# Recognition of FixJ by a helical minibinder

A phenylalanine on a β-strand lay at the heart of the site studied on FixJ, a transcriptional regulatory protein from Nitrosomonadales. Nearby were a loop bearing a histidine and a helix presenting aliphatic side chains and a lysine.

Target sequence: MSEALVFIVDDDAAVRDGLSMLCESSGLNAECYDSAESFLDAYRPDQPGCLVLDVRMEGMSGPELHAILNQAGCPLAVIYLTGHGSIPLTVQSIKAGAVNFLTKPVNGTELLECIRAALLESTQMGLRIQAKTTAANHIASLTEREREVMVLMADGKTNKEIARHLGISHRTVEIHKARIMHKTGVNNLVDLIHLVEIGKRAPD

Starting binder, 79 residues: MPPPFFSPEQLARSMRELTRIFSSFFGGEEAEEFSAEARRFLEELREYGADNLEAFADRFLRMVRRFIRALRRLRRRRR

Predicted starting complex, target first:
């Protein structure tokens, strides 16, 4: 049984039915929800995919749902659907990080193009979030001295330069480098530099 | 039922905020073109907005989509 990759949240049954049929006719698995609350009851926080999200709904609005998903680190790429009545909410939708924004009534070809692009973006979002979490965990396993050595290694310093900077022997630097590679699981300097850069990136 | 969910003044505020956010991400010719269009929008909205609110809403949403496309291009180049 295929896992759903497209999630449709809209309180209008005709919209949900039409969008679901469009997705399935194009080989995309879709699940529908009639409210933001019902989606929150069912979703998985690490769920990749595309969320096609009505901007204005009874109860929780689209941007409010999106903010909760962002807080949870969810890699769903959000496409908003809007009518004219939701204009004041559109700035909130951009701030929340929408990947696209379409007006009702929806052009089917345009929506499918947006969904396919959103699915690719969600995969990249998920990879970045997973990589950042993994990097943070590996870095957290290091001692303070090991982190100091790691930062200088990533900055391109030689063993001699690191030893001089930290006031320790060249041999001690080698021991720290070996422990860093063991604890982080990296096998070479290039991968270590990548790990450090992931750990330095702006918040999620 | 009741009048539209927004007024010309609310739409103007939304356009000003959109432009402010755009300028925080982009500079140069792209930012100048976006800002120039936003200024034209606001001038015309002041003069004609009460009788043409739906058309101005459509223009606003097209500018939102332009912004989102520009953000996607920026993300692809940096990521």
């Amino acid at each position: 049984m295929s896992e759903a990759l497209v999630f449709i949240v809209d309180d209008d049954a005709a919209v949900r039915d039409g969008l679901s049929m469009l997705c399935e006719s194009s080989g995309l698995n879709a699940e529908c929800y009639d409210s933001a609350e019902s989606f929150l009851d069912a979703y998985r926080p690490d769920q990749p995919g595309c969320l096609v999200l009505d901007v204005r709904m009874e109860g929780m609005s689209g941007p409010e749902l999106h903010a909760i998903l962002n807080q949870a680190g969810c890699p769903l790429a959000v496409i908003y659907l809007t009518g004219h009545g939701s204009i004041p909410l559109t700035v909130q939708s951009i701030k929340a990080g929408a990947v696209n924004f379409l007006t009702k009534p929806v052009n089917g070809t345009e929506l499918l193009e947006c969904i396919r692009a959103a699915l690719l973006e969600s995969t990249q979002m998920g990879l970045r979030i997973q990589a950042k979490t993994t990097a943070a965990n590996h870095i957290a396993s290091l001692t303070e001295r090991e982190r100091e050595v790691m930062v200088l290694m990533a900055d391109g310093k030689t063993n001699k330069e690191i030893a001089r900077h930290l006031g320790i022997s060249h041999r001690t630097v080698e021991i720290h480098k070996a422990r860093i590679m063991h604890k982080t699981g990296v096998n070479n300097l290039v991968d270590l530099i990548h790990l450090v850069e992931i750990g330095k990136r702006a918040p999620d | 039922m009741p009048p539209p969910f927004f007024s010309p003044e609310q739409l103007a505020r939304s356009m000003r905020e959109l432009t402010r956010i755009f300028s925080s991400f982009f500079g140069g010719e792209e930012a100048e073109e976006f800002s120039a269009e936003a200024r034209r929008f606001l001038e015309e909205l002041r003069e004609y907005g009460a009788d043409n609110l739906e058309a101005f809403a459509d223009r606003f949403l097209r500018m939102v989509r332009r912004f989102i496309r520009a953000l996607r291009r920026l993300r692809r180049r940096r990521r």

The phenylalanine was target F101, the histidine was H84, and the target helix carried I87, T90, V91, I94 and K95. The binder addressed them mainly with two helices. All structures and effects on binding were computed rather than measured. Each mutant was made from, and compared with, the best design at that point, called the template. Changes always refer to binder residues.

## 1. F60W and R72L

In the binder's second helix, F60 rested on target I87 and T90, while R72 grazed target V99, N100 and A117. Applied to this binder, F60W with R72L was predicted to be detrimental to binding, and the starting design remained the template. No reliable pose emerged. The larger indole may have fitted poorly, but its effect could not be separated from the loss of arginine.

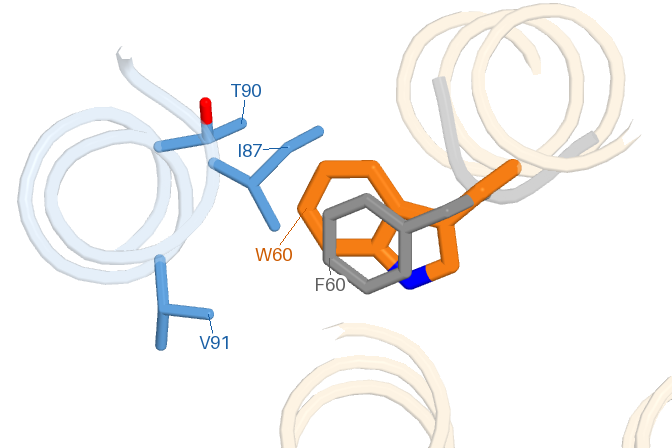
F60W is shown with the old side chain in gray, the new in orange, and target I87, T90 and V91 in blue. Each close-up shows one of several predicted models, with close polar atoms joined by dashes; the text follows the consensus of the predictions, so the two can differ.

## 2. I21L, F60Y, L61Q and R72K

I21, in the first helix, touched target K95, and L61, in the second, lay among target T82, I87, F101 and T103. Both were changed along with F60 and R72. The set amounted to a large downgrade in predicted binding and was discarded. The complex could not be modelled with confidence; placing a polar glutamine in largely nonpolar surroundings was one plausible cost.

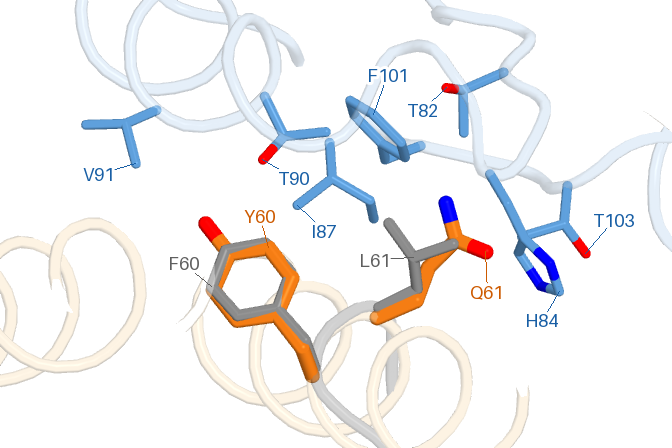
L61Q and F60Y are overlaid on the earlier pose, near target T82, I87, T90 and F101.

## 3. F5D and I21Y

F5, in the N-terminal loop, lay against target R56 and G85, while I21 met target K95. F5D with I21Y was predicted to favor complex formation strongly, and this mutant became the template. D5 only brushed the target, but Y21 covered target I94 as well as K95, and binder L18 gained contact with target V91. A broad ring suits such aliphatic surfaces, although either change could have contributed.

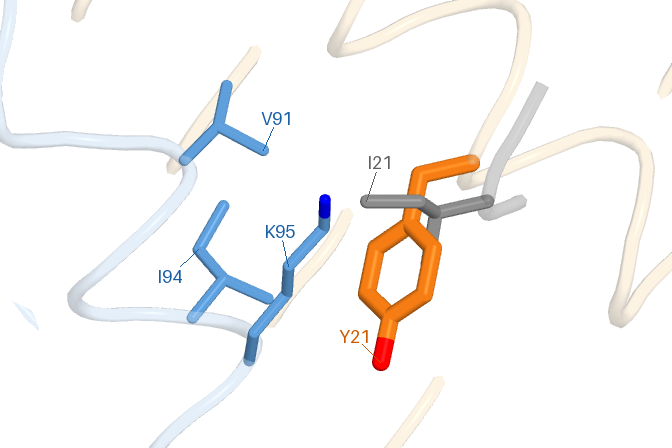
I21Y is shown beside target V91, I94 and K95.

## 4. D5K, E54H, F67N and R75D

D5 skimmed target R56, G85 and P88. Along the second helix, E54 met target H84, F67 met target I94, and R75 grazed target G97, A98 and D204. The mutant behaved as a compromised binder in the prediction and was dropped. H54 hydrogen-bonded to target H84, but K5, N67 and D75 made no lasting contact. Losing nonpolar cover on target I94 may have outweighed new salt bridges from binder R72 and R76 to target E121.

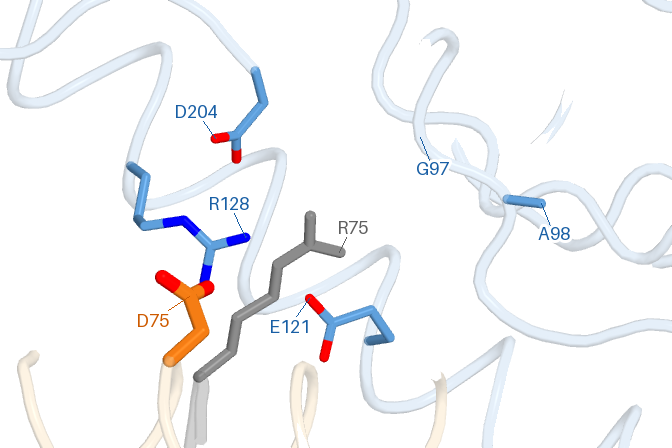
R75D is shown with target G97, A98, E121, R128 and D204.

## 5. S14D and L18T

In the first helix, S14 lightly touched target I87, P88 and V91, and L18 leaned on target V91. Together, S14D and L18T were predicted to be highly detrimental to binding, and neither was kept. D14 pressed against target I87 and P88, and T18 still reached V91, but the binder shifted and its F6, L11 and E17 lost contacts. The polar replacements probably suited this hydrophobic ridge poorly.

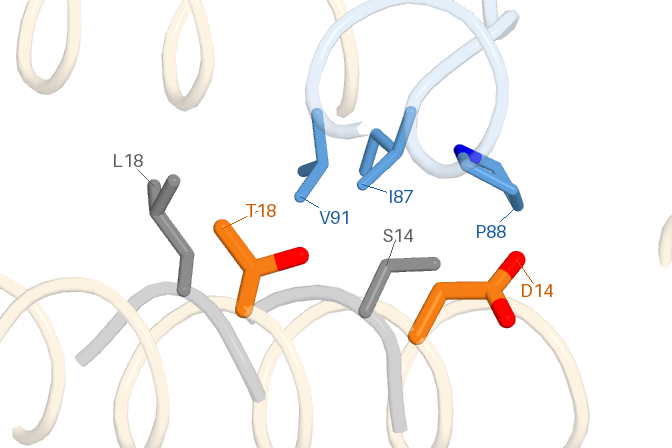
S14D and L18T are shown near target I87, P88 and V91, with the old binder overlaid on the new pose.

## 6. L61F and I68L

In the template's second helix, L61 contacted target T82 and T103, and I68 contacted target I94, N100 and F101. The pair of changes represented a predicted upgrade to binding and was carried forward. F61 reached further, adding target H84, I87 and F101, whereas L68 kept the same partners. Fuller occupation of the hollow beside target F101 was a likely explanation, though L61F was not tested alone.

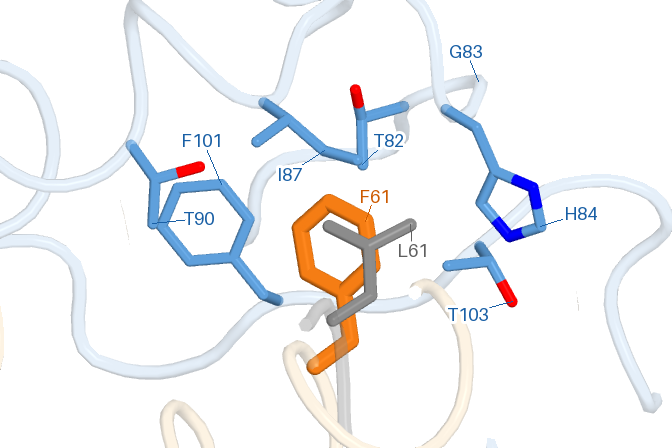
L61F is shown among target T82, G83, H84, I87, T90, F101 and T103.

## 7. E17D and E30D

E17, in the first helix, lay against target V91; E30, in the second, had no stable partner on the target. Shortening both to aspartate was predicted to leave complex formation essentially unaffected, so the template stood. D17 still touched target V91, although binder L18 lost that contact. With both charges preserved, side-chain length apparently mattered little here.

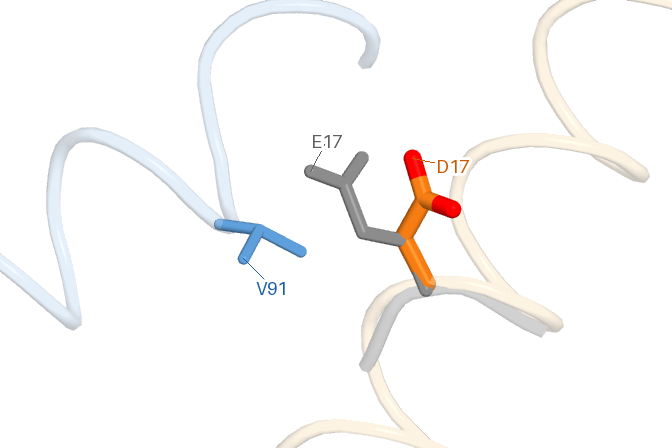
E17D is shown next to target V91.

## 8. E54F, M63I, R69L and R79Q

E54 rested on target H84, M63 and R69 in the same helix made no lasting target contact, and the terminal R79 grazed target R128. The mutant was modelled as an improved binder and became the template. F54 stayed on target H84, I63 remained unengaged, L69 brushed target V99 and N100, and Q79 settled against target R128. Binder E17 also formed a salt bridge with target K95. Relief of repulsion between arginines may have helped, but no single change could be credited.

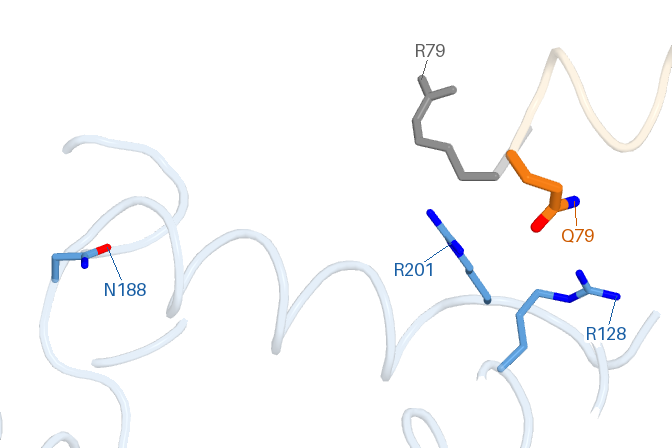
R79Q is shown with target R128, N188 and R201.

## 9. E17D and F22M

E17 now touched target V91 and paired with K95, while F22, also in the first helix, lay on target I94. E17D with F22M was predicted to disfavor complex formation strongly and was not retained. D17 lacked the salt bridge, M22 made no steady contact, and binder L18 lost its hold on target V91 and I94. Since E17D had been tolerated earlier, suspicion fell on the missing ring, though the template had since changed.

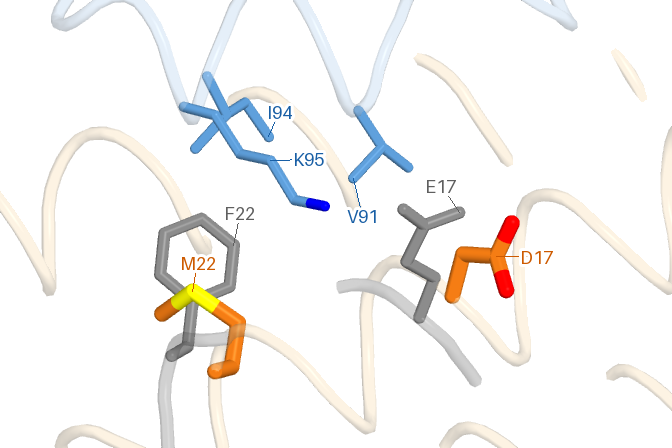
E17D and F22M are shown beside target V91, I94 and K95.

## 10. F26L and V64A

F26, in the loop between the helices, had no persistent target contact, and V64, in the second helix, touched target F101. Together, F26L and V64A amounted to an upgrade in predicted binding, and both entered the template. A64 still met target F101, and L26 remained unengaged. The contacts did not explain the gain.

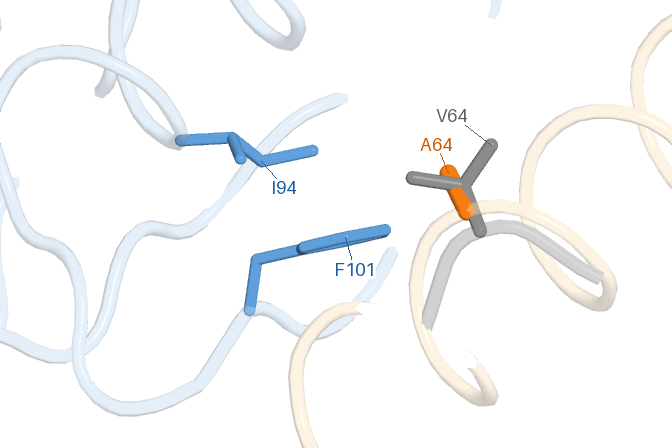
V64A is shown with target I94 and F101.

## 11. E17D and F54E

E17 contacted target V91 and K95, and F54 lay on target H84. E17D with F54E was expected to leave complex formation about the same, and the template was kept. D17 preserved the salt bridge to target K95 this time, and E54 still rested on H84. This suggested that position 54 did not need a ring.

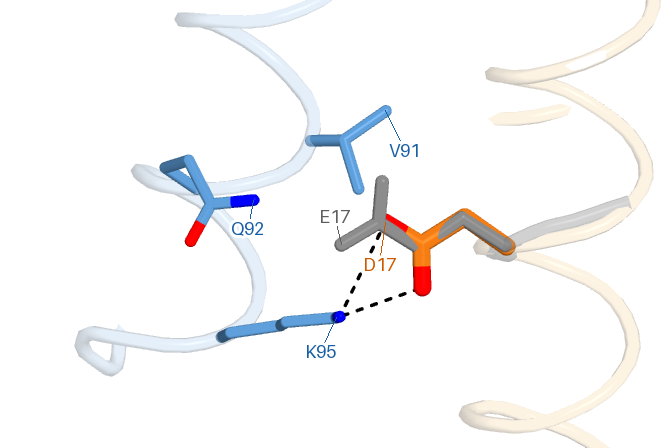
E17D is shown near target V91, Q92 and K95.

## 12. E17D and Y21L

E17 paired with target K95, and Y21 spanned target I94 and K95. The double mutant behaved as a compromised binder in the model and was set aside. L21 kept both partners, but D17 lost the salt bridge, and binder L18 and F22 withdrew from target I94. Tyrosine may therefore have helped to seat its neighbors as well as making contacts of its own.

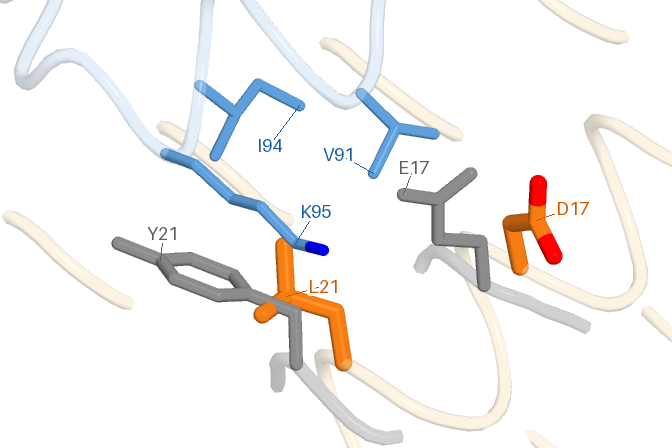
Y21L and E17D are shown with target V91, I94 and K95.

## 13. D5E, L18Q, F61Y and R65K

In this template, D5 formed a salt bridge with target R56, L18 covered target V91 and I94, and F61 filled the hollow. R65, in the second helix, hydrogen-bonded to target N100 and the F101 backbone and paired with target E110. The four changes were predicted to be severely detrimental to binding and were discarded. No trustworthy pose was available to explain this, though burying new polar groups at positions 18 and 61 could have been costly.

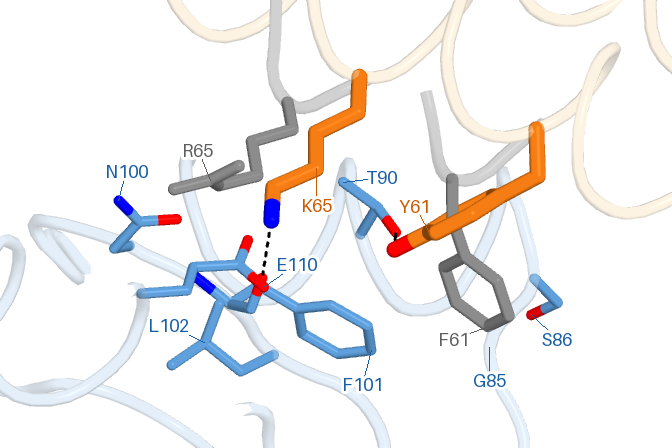
F61Y and R65K are shown near target G85, T90, N100, F101 and E110.

## 14. L18N and R65Q

L18 lay on target V91 and I94, and R65 linked the target strand with E110. L18N with R65Q was a large downgrade in computed binding, so the template stood. N18 only skimmed its partners, while Q65 kept the hydrogen bonds but lacked the salt bridge. Poorer hydrophobic packing, the lost charge pair or both may have been responsible.

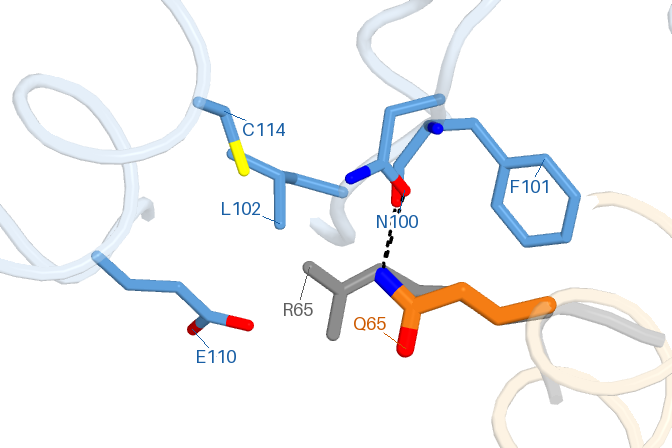
R65Q is shown with target N100, F101, L102, E110 and C114.

## 15. D5E and F61H

D5 engaged target R56 and P88, and F61 touched target T82, G83, H84, I87, T90, F101 and T103. D5E with F61H was predicted to leave complex formation roughly unchanged and was not adopted. E5 had no stable contact, while H61 retained all these partners except G83 and H84. The loop's salt bridge seemed dispensable, and a smaller flat ring seemed adequate in the hollow.

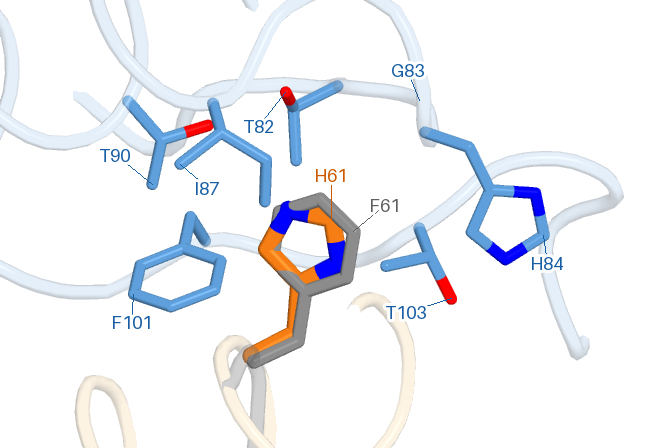
F61H is shown among target T82, G83, H84, I87, T90, F101 and T103.

## 16. Y21S and F60Y

Y21 covered target I94 and K95, and F60 rested on target I87. The mutant was modelled as a greatly compromised binder and was dropped. Y60 touched target I87 and T90, but S21 scarcely reached the target, binder E17 lost target K95, and binder L18 lost target I94. Serine was probably too small to replace the ring, although a penalty from the Y60 hydroxyl could not be excluded.

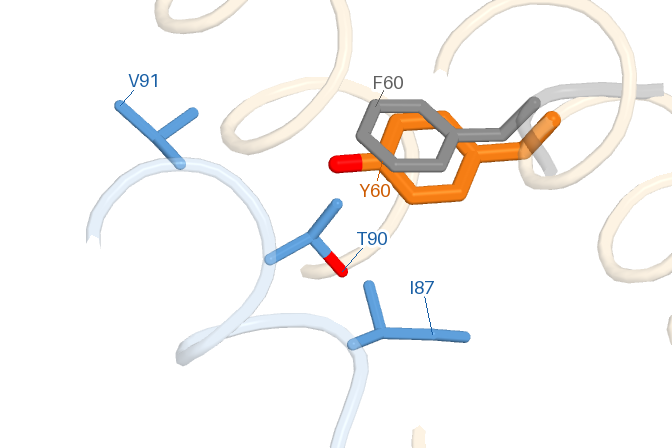
F60Y is shown beside target I87, T90 and V91.

## 17. Q10M, Y21E, F22K and A57N

In the first helix, Q10 touched target P88, and Y21 and F22 shared target I94; in the second, A57 met target H84. Applied together, the changes were predicted to be highly detrimental to binding, and none was kept. M10 contacted target I87 and P88, and E21 formed a salt bridge with target K95. However, N57 made only glancing contacts, and binder positions 18, 21 and 22 all lost target I94. The new charge pair apparently could not replace that hydrophobic cluster.

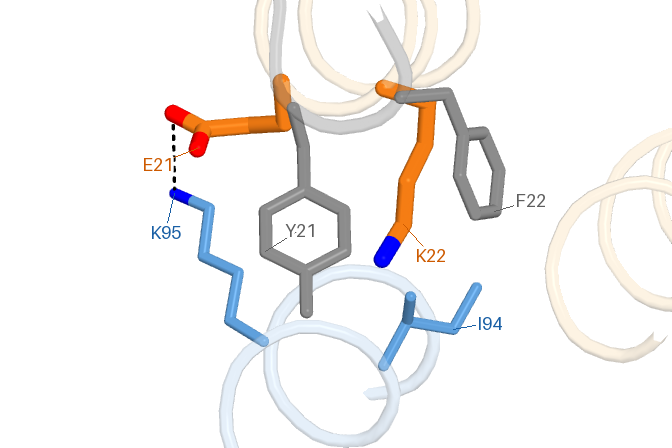
Y21E and F22K are shown with target I94 and K95.

## The resulting design

The best design overall was mutant 10, predicted to bind far better than the start. It carried F5D, I21Y, F26L, E54F, L61F, M63I, V64A, I68L, R69L and R79Q.

Final sequence: MPPPDFSPEQLARSMRELTRYFSSFLGGEEAEEFSAEARRFLEELREYGADNLFAFADRFFRIARRFLLALRRLRRRRQ

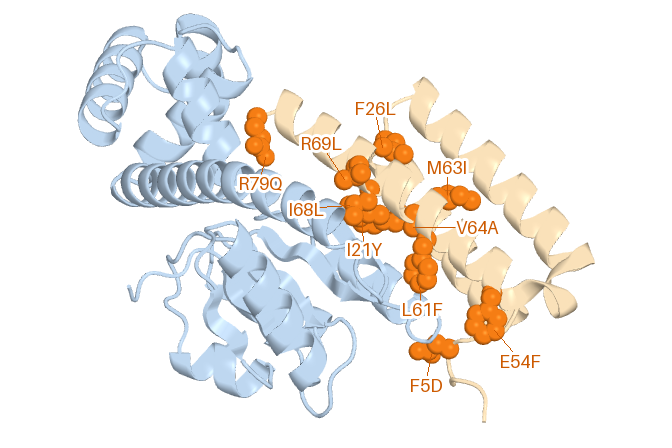
The final complex is shown with the target in pale blue, the binder in pale orange, and side chains that differ from the start as orange spheres.

## What the target asked of a binder

The predictions favored continuous nonpolar cover over target V91 and I94 and along K95, supplied by leucine at binder position 18 and aromatic rings at 21 and 22. On the second helix, they favored a flat ring at 61, either phenylalanine or histidine, supported by F60 on target I87 and by the small A64 and aliphatic L68 on target F101. Binder R65 complemented this core with hydrogen bonds to the target strand and a salt bridge to target E110, though it was only ever changed together with L18.

Binder positions 5 and 54 were more permissive, position 17 could take either acidic residue in some settings, and a neutral residue at 79 avoided a like charge beside target R128. The predictions disfavored mutants with polar residues at 18, without the rings at 21, 22 or 67, or with tryptophan or tyrosine at 60. Because every mutant combined changes, these preferences remained inferences, but together they argued against trading hydrophobic packing for extra polar contacts.